# Mutating a minibinder against a bacterial hydrolase

Target, a bacterial hydrolase: MNTANVTLELEDAALPGDLAMPDRPSGVVLFAHGSGSSRHSPRNRAVAAGLNRAGIGTLLIDLLTAREGEADEATRELRFDIGLLTRRLVGAVDWLAAAPATAGSPIGLFGASTGAAAALAAAAERRDRVAAVVSRGGRPDLAGAALERVHAPVLLIVGARDPDVLQLNDRATDRMRHATHRLEIVPGASHLFEEPGTLEQATDMAVRWFGHYLKHPVTA

Starting minibinder: GQRRFVREFFAAAKRGASFEELVAIARRAFPEDPEITRSFVRYILESAVKDGFLDVSLEELRRRVR

The two are predicted to dock like this:
């Protein structure tokens, strides 16, 4: 297992990231954190650890710079800007495709909450580079028309105690006209998956999804 | 664009604007997806109350977002 703190030099920002690559990785999963969160999200780090144990690399990044994060704490203006978050993820996908440590690995995206919308929009914009997407407690509906252009297989994971989000996820599948998709419900889970055992179930689902589709990429 | 929406939105929310007024503000920012706007408005408001960004109780918020 090789771990590194990296800086992604993107067109419009330099973003910090935590890269973890097993010795013979079957792929690499880029994490899009939810609103008000960062690369340090305890929940995303737990999912990443599960992926690492299964031989899948992970990259957790900040979607906002430190300066942007400070501004966002004062105003909440940036955390809800799906367009900005999408551009940052597209840049990070391109970075993974070019970086020596990851260039040979198929790329998956994992998104939480608003990060899921950005992940799906990024997958739509980089159809030839993104092999699979997983959303946990996500808002895929906020990706809008981009959902119609996603071809990568999509797993939507929602807690049973999160009915409004469940309805939104279910309705979002109607727009996924090209992507294989599945909606999985975790019993006892609320929006954040903080209830005992629920994040582990979501992690197992993500491990199975990426374990399958990073080895067997679906092309349109 | 969307940054201006959030500033206007929270200014109105702090003045006690109705849920429908807040939805109207959000709808101007997301004209292509009007069906998701109400759910997004609820999400933003709940997040802001839980974070203390809005000085409103959860009970009061629930009355506003029915």
């Amino acid at each position: 297992m090789n771990t590194a703190n990296v800086t992604l030099e993107l067109e419009d920002a330099a973003l910090p990231g935590d890269l973890a690559m097993p010795d013979r990785p079957s792929g690499v999963v880029l994490f899009a954190h939810g609103s008000g969160s960062s690369r340090h999200s305890p929940r995303n780090r737990a999912v990443a650890a599960g992926l690492n144990r299964a031989g899948i690399g992970t990259l957790l990044i900040d979607l906002l710079t430190a300066r942007e994060g400070e501004a966002d704490e004062a105003t909440r203006e940036l955390r809800f800007d799906i367009g900005l978050l999408t551009r940052r993820l597209v840049g990070a996908v391109d970075w993974l495709a070019a970086a020596p440590a990851t260039a040979g690995s198929p790329i998956g995206l994992f998104g939480a909450s608003t990060g899921a919308a950005a992940a799906l929009a990024a997958a739509a914009e980089r159809r030839d580079r993104v092999a699979a997407v997983v959303s946990r407690g996500g808002r895929p509906d906020l990706a809008g028309a981009a959902l119609e252009r996603v071809h990568a297989p999509v797993l939507l994971i929602v807690g049973a105690r999160d009915p409004d989000v469940l309805q939104l996820n279910d309705r979002a599948t109607d727009r996924m006209r090209h992507a294989t998709h599945r909606l999985e419900i975790v019993p006892g889970a609320s929006h954040l998956f903080e209830e005992p055992g629920t994040l582990e179930q979501a992690t197992d689902m993500a491990v199975r999804w990426f374990g399958h589709y990073l080895k067997h990429p679906v092309t349109a | 664009g969307q940054r201006r929406f959030v500033r206007e939105f929270f200014a109105a929310a702090k003045r006690g604007a109705s849920f429908e007024e807040l939805v109207a503000i959000a709808r101007r920012a997301f004209p292509e997806d009007p069906e998701i706007t109400r759910s997004f408005v609820r999400y933003i408001l709940e997040s802001a109350v839980k974070d203390g960004f809005l000085d409103v109780s959860l009970e009061e918020l629930r009355r506003r977002v029915r």

All structures, and every gain, loss or preservation of binding, were computed rather than measured.

## 1. S39I/E46K/S47E

S39I/E46K/S47E, on binder helix 3, was predicted to improve binding and became the working design. Binder S39 had only grazed target R139 and L168, whereas isoleucine packed against target D164, Q167 and L168. Binder S47 had no steady partner, but the longer glutamate hydrogen-bonded to target S35 and formed a salt bridge with target R76. Binder K46 merely brushed target D164. The new packing and charge pairing were both plausible causes, though neither was isolated.

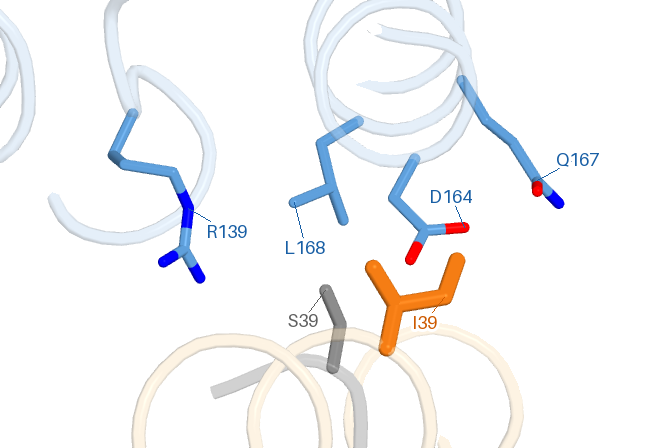
S39I beside target R139, D164, Q167 and L168, with the old side chain gray, the new one orange and target residues blue. Only one of the repeated predictions is pictured each time, with dashes for its possible hydrogen bonds; only those that persist from model to model count as bonds in the text.

## 2. K50L

Computed binding went down with K50L, further along helix 3, so the lysine stayed. It had made glancing contact with target L192, while leucine found no steady partner. So faint a contact hardly explained the loss.

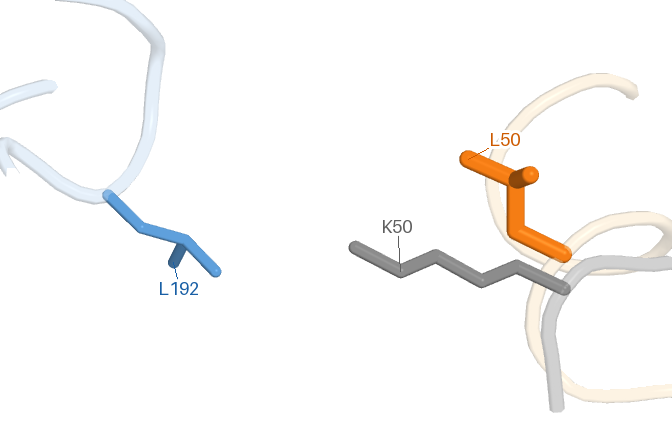
K50L near target L192.

## 3. V6T/R7Y/D33E

V6T/R7Y/D33E was predicted to be severely damaging and was discarded. On binder helix 1, V6 had packed against target R76, E77 and F80, and R7 had paired with target E77. Binder loop residue D33 had bridged to target R171. The variant could not be placed confidently, so its contacts were unknown. A hydroxyl in a packed site and a lost positive charge were both reasonable suspects.

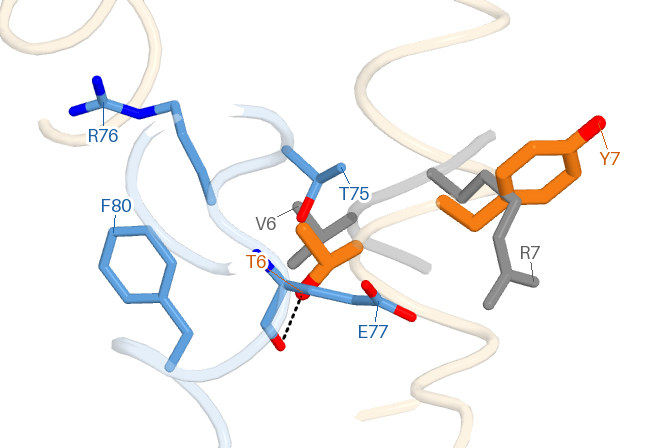
V6T/R7Y with target T75, R76, E77 and F80.

## 4. F53H

F53H, in the loop after helix 3, was expected to reduce affinity sharply and was not kept. The phenylalanine had lain against target A74, T75 and R76, and with histidine no reliable complex emerged. This single mutation suggested that the patch needed a large nonpolar face, which the smaller, more polar imidazole could not supply.

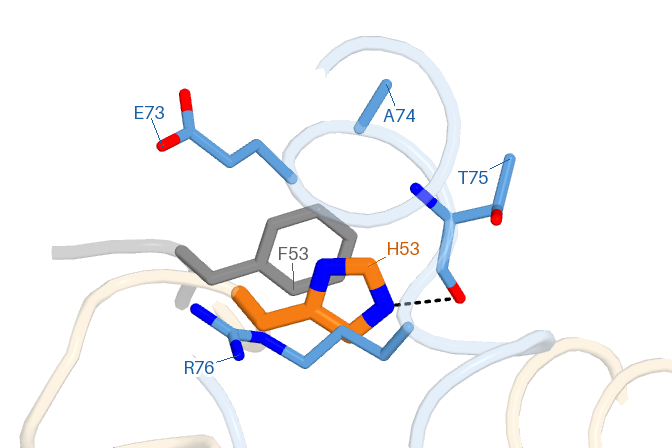
F53H alongside target E73, A74, T75 and R76.

## 5. Q2L/K46N/F53L

Q2L/K46N/F53L greatly underperformed the working design in silico and was dropped. Binder Q2 had hydrogen-bonded to the backbone of target I82, which a leucine side chain cannot do, while binder K46 had only skimmed target D164. The variant's placement was uncertain. Losing the F53 ring from target A74–R76 may again have mattered, but the other mutations prevented a verdict on leucine there.

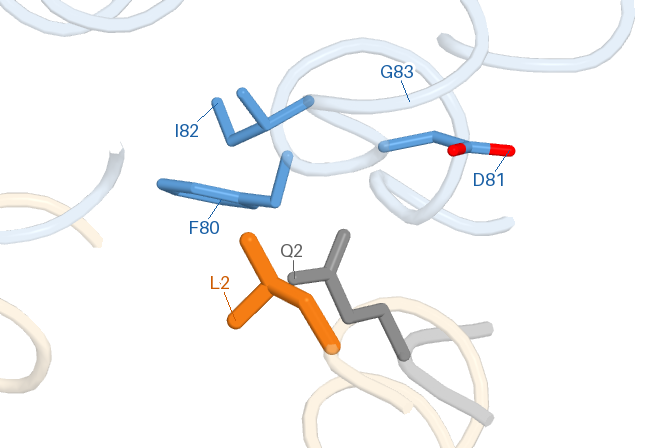
Q2L near target F80, D81, I82 and G83.

## 6. F10V/A48Y/F53D

F10V/A48Y/F53D was predicted to impair binding heavily, leaving the working design unchanged. Binder F10 on helix 1, A48 on helix 3 and F53 had converged on target R76, the alanine only lightly. No trustworthy bound model resulted. Removing the phenylalanines while inserting a bulky tyrosine probably disrupted the enclosure around that arginine.

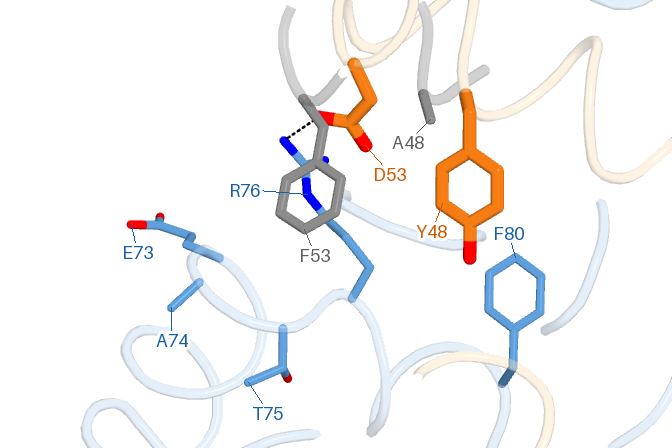
A48Y/F53D with target E73, A74, T75, R76 and F80.

## 7. F10Y/R42D/A48K

With F10Y/R42D/A48K, computed binding fell steeply, and the variant was set aside. Binder R42 on helix 3 had formed a salt bridge with target D164, so aspartate would put like charges together. The other mutations would bring a hydroxyl and a positive charge close to target R76. Without a dependable structure, these remained inferences.

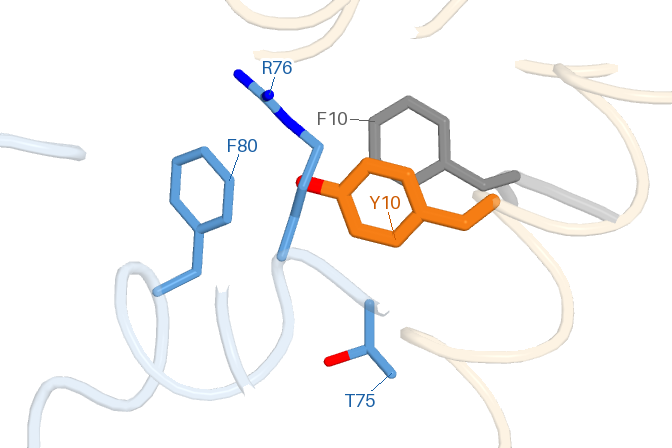
F10Y laid onto the working design's pose, with target T75, R76 and F80.

## 8. Q2L/R7M/E32M

A large reduction in affinity was expected from Q2L/R7M/E32M, which was also rejected. Each mutation replaced a polar partner with a nonpolar side chain: binder Q2 had bonded to the target I82 backbone, binder R7 to target E77, and binder loop residue E32 to target R175. The binder had no convincing position afterwards, and the loss could not be assigned to one site.

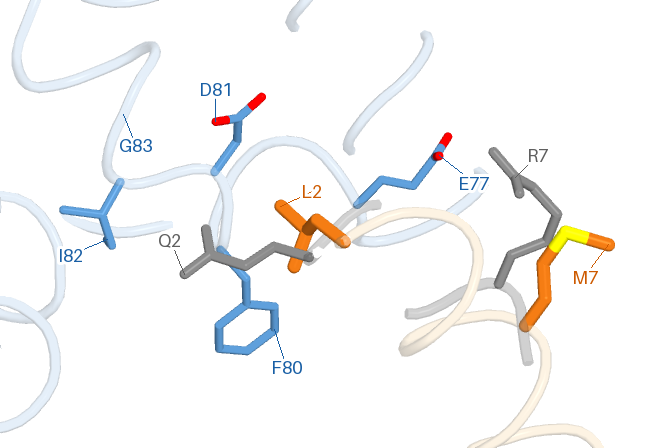
Q2L/R7M beside target E77, F80, D81, I82 and G83.

## 9. R7Y/I44W/E47Q

R7Y/I44W/E47Q was predicted to be highly damaging and went no further. Its binding mode was unresolved. Binder I44 on helix 3 had rested against target F80, where tryptophan may have been too large. The other mutations removed the charges that had paired with target E77 and R76, an equally plausible cause.

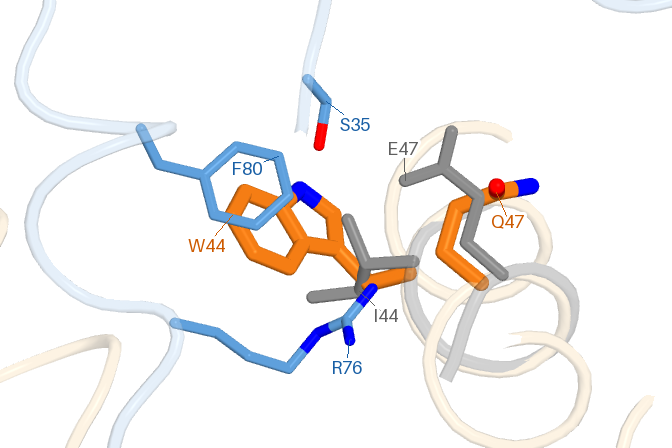
I44W/E47Q laid onto the working design's pose, with target S35, R76 and F80.

## 10. Y43L

Computed binding went up with Y43L, on helix 3, and the mutation was carried forward. Tyrosine had hydrogen-bonded to target S113 and H191 and packed against target V165 and H191. Leucine gave up those bonds and settled against target R139, D164 and V165. A compact nonpolar side chain apparently suited this surface better, perhaps because burying a hydroxyl can cost as much as its hydrogen bonds return.

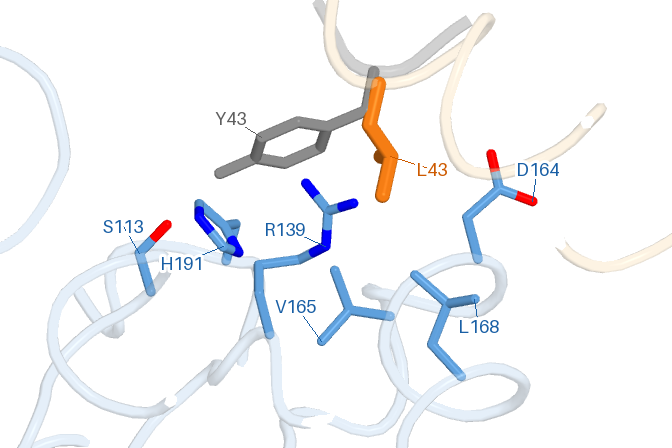
Y43L among target S113, R139, D164, V165, L168 and H191.

## 11. F10G

F10G was predicted to impair binding severely, so phenylalanine was retained. Its ring had packed against target R76, and the glycine variant gave no credible complex. This established the position's importance in the models, although glycine might have loosened helix 1 as well as removing the contact.

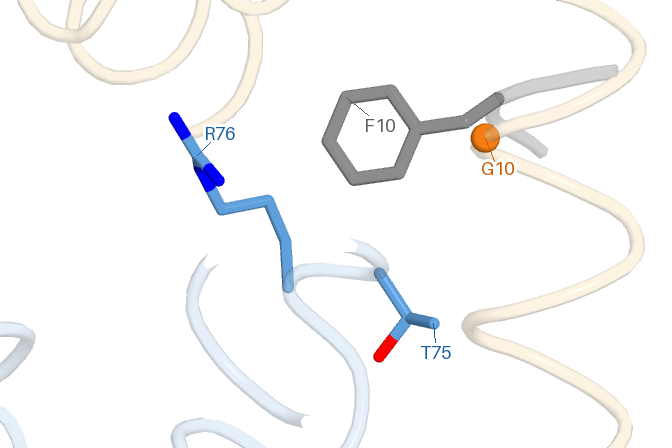
F10G next to target T75 and R76.

## 12. D51N

D51N, on helix 3, underperformed in silico and was not adopted. Aspartate had formed salt bridges with target R76 and R79. Asparagine scarcely reached R76, and binder A48 also lost its packing against that arginine. Since the side chains are similar in size, the negative charge was probably what mattered.

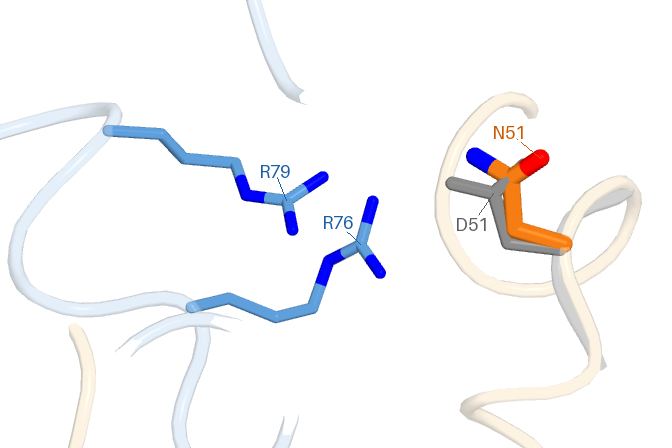
D51N with target R76 and R79.

## 13. D33S/I36V/A48G

D33S/I36V/A48G was expected to reduce affinity, and the working design stood. Binder S33 kept only a faint contact with target R171 in place of the salt bridge. On helix 3, binder V36 still packed against target L168 but no longer against R171, and binder G48 lost alanine's contact with target R76. Several small losses may have added up.

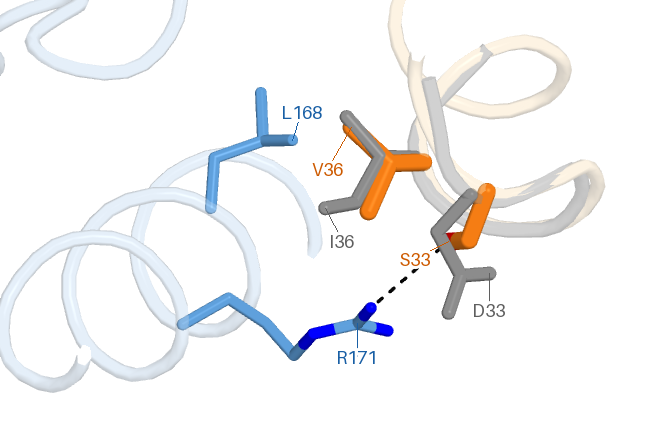
D33S/I36V near target L168 and R171.

## 14. F40I

F40I, on helix 3, was predicted to be advantageous and joined the working design. Phenylalanine had packed against target R139 and L142, whereas isoleucine only grazed target R139 and D141. The contacts did not explain the gain, though a smaller side chain may have let the helix seat more comfortably.

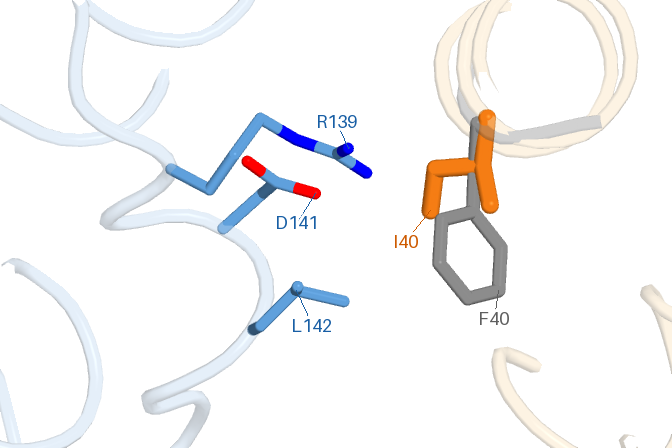
F40I beside target R139, D141 and L142.

## 15. I36V

I36V alone was predicted to be tolerated, with essentially unchanged binding, and was not carried forward. Either side chain packed against target L168. Elsewhere, binder K46 gained a salt bridge to target D164 while binder E35 lost one to target R171. This pointed to D33S or A48G as the problem in variant 13, although the background now included F40I.

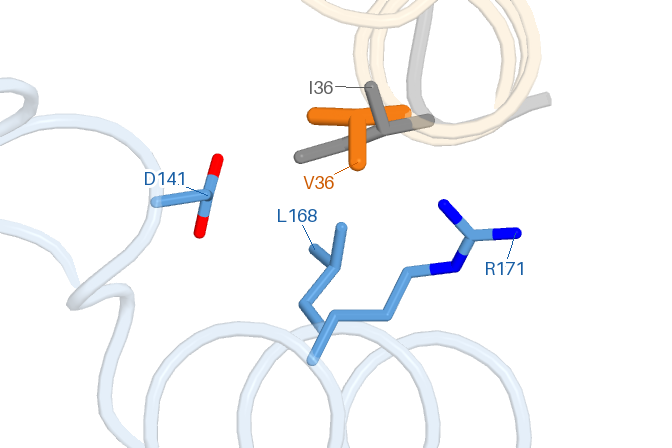
I36V with target D141, L168 and R171.

## 16. D33P/T37V/V56M

D33P/T37V/V56M was expected to enhance affinity and became the working design. Binder P33 packed against target R171, and neighbouring binder E32 formed the salt bridge that D33 had made. Binder E35 lost its bridge to that arginine, and binder I36 its packing on target L168. Binder positions 37, on helix 3, and 56, in a loop, had no steady target contact before or after. Proline may have stiffened its loop, but the other mutations could have helped through the binder's own fold.

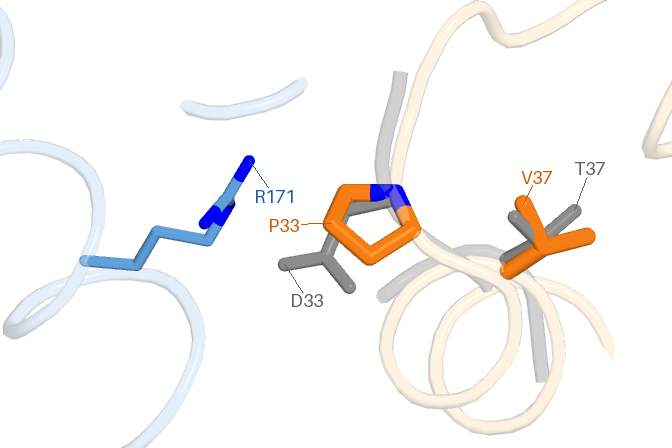
D33P/T37V with target R171.

## The final design

The best design combined D33P/T37V/S39I/F40I/Y43L/E46K/S47E/V56M. It had a confidently modelled interface and was predicted to bind far better than the start.

Final sequence: GQRRFVREFFAAAKRGASFEELVAIARRAFPEPPEIVRIIVRLILKEAVKDGFLDMSLEELRRRVR

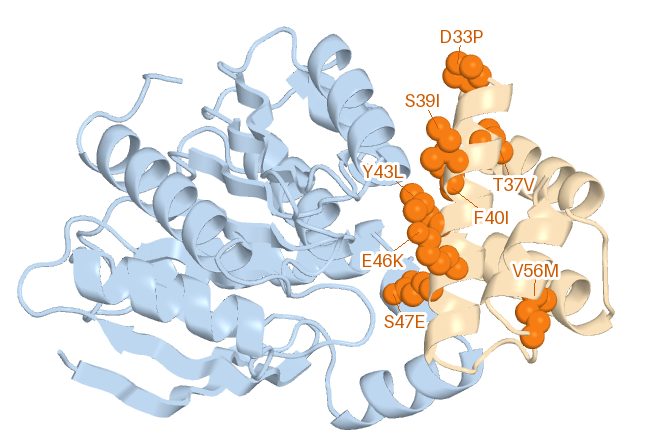
The final complex, with the target pale blue, the binder pale orange and side chains that differ from the start as orange spheres.

## What this target wanted

The predictions favored enclosing target R76 with phenylalanines at binder positions 10 and 53, a small alanine at 48, and acidic residues at 47 and 51. Single mutations supported F10, F53 and D51 most directly. On helix 1, basic binder R3 and R7 paired with target D81 and E77, with nonpolar binder V6 packed alongside, though none was tested alone.

Across target R139 and D164–L168, the models preferred aliphatic side chains: binder L43 and I40 each beat an aromatic residue, and I39 arrived in a favorable combination. Binder R42 complemented target D164, while binder E32, P33 and I36 met target R171.

The changes to avoid, by these predictions, were losing either phenylalanine around target R76, neutralizing binder D51 and replacing binder K50 with leucine. Combined mutations also cautioned against adding bulk at binder positions 44 and 48 or stripping the polar side chains from binder Q2 and R7.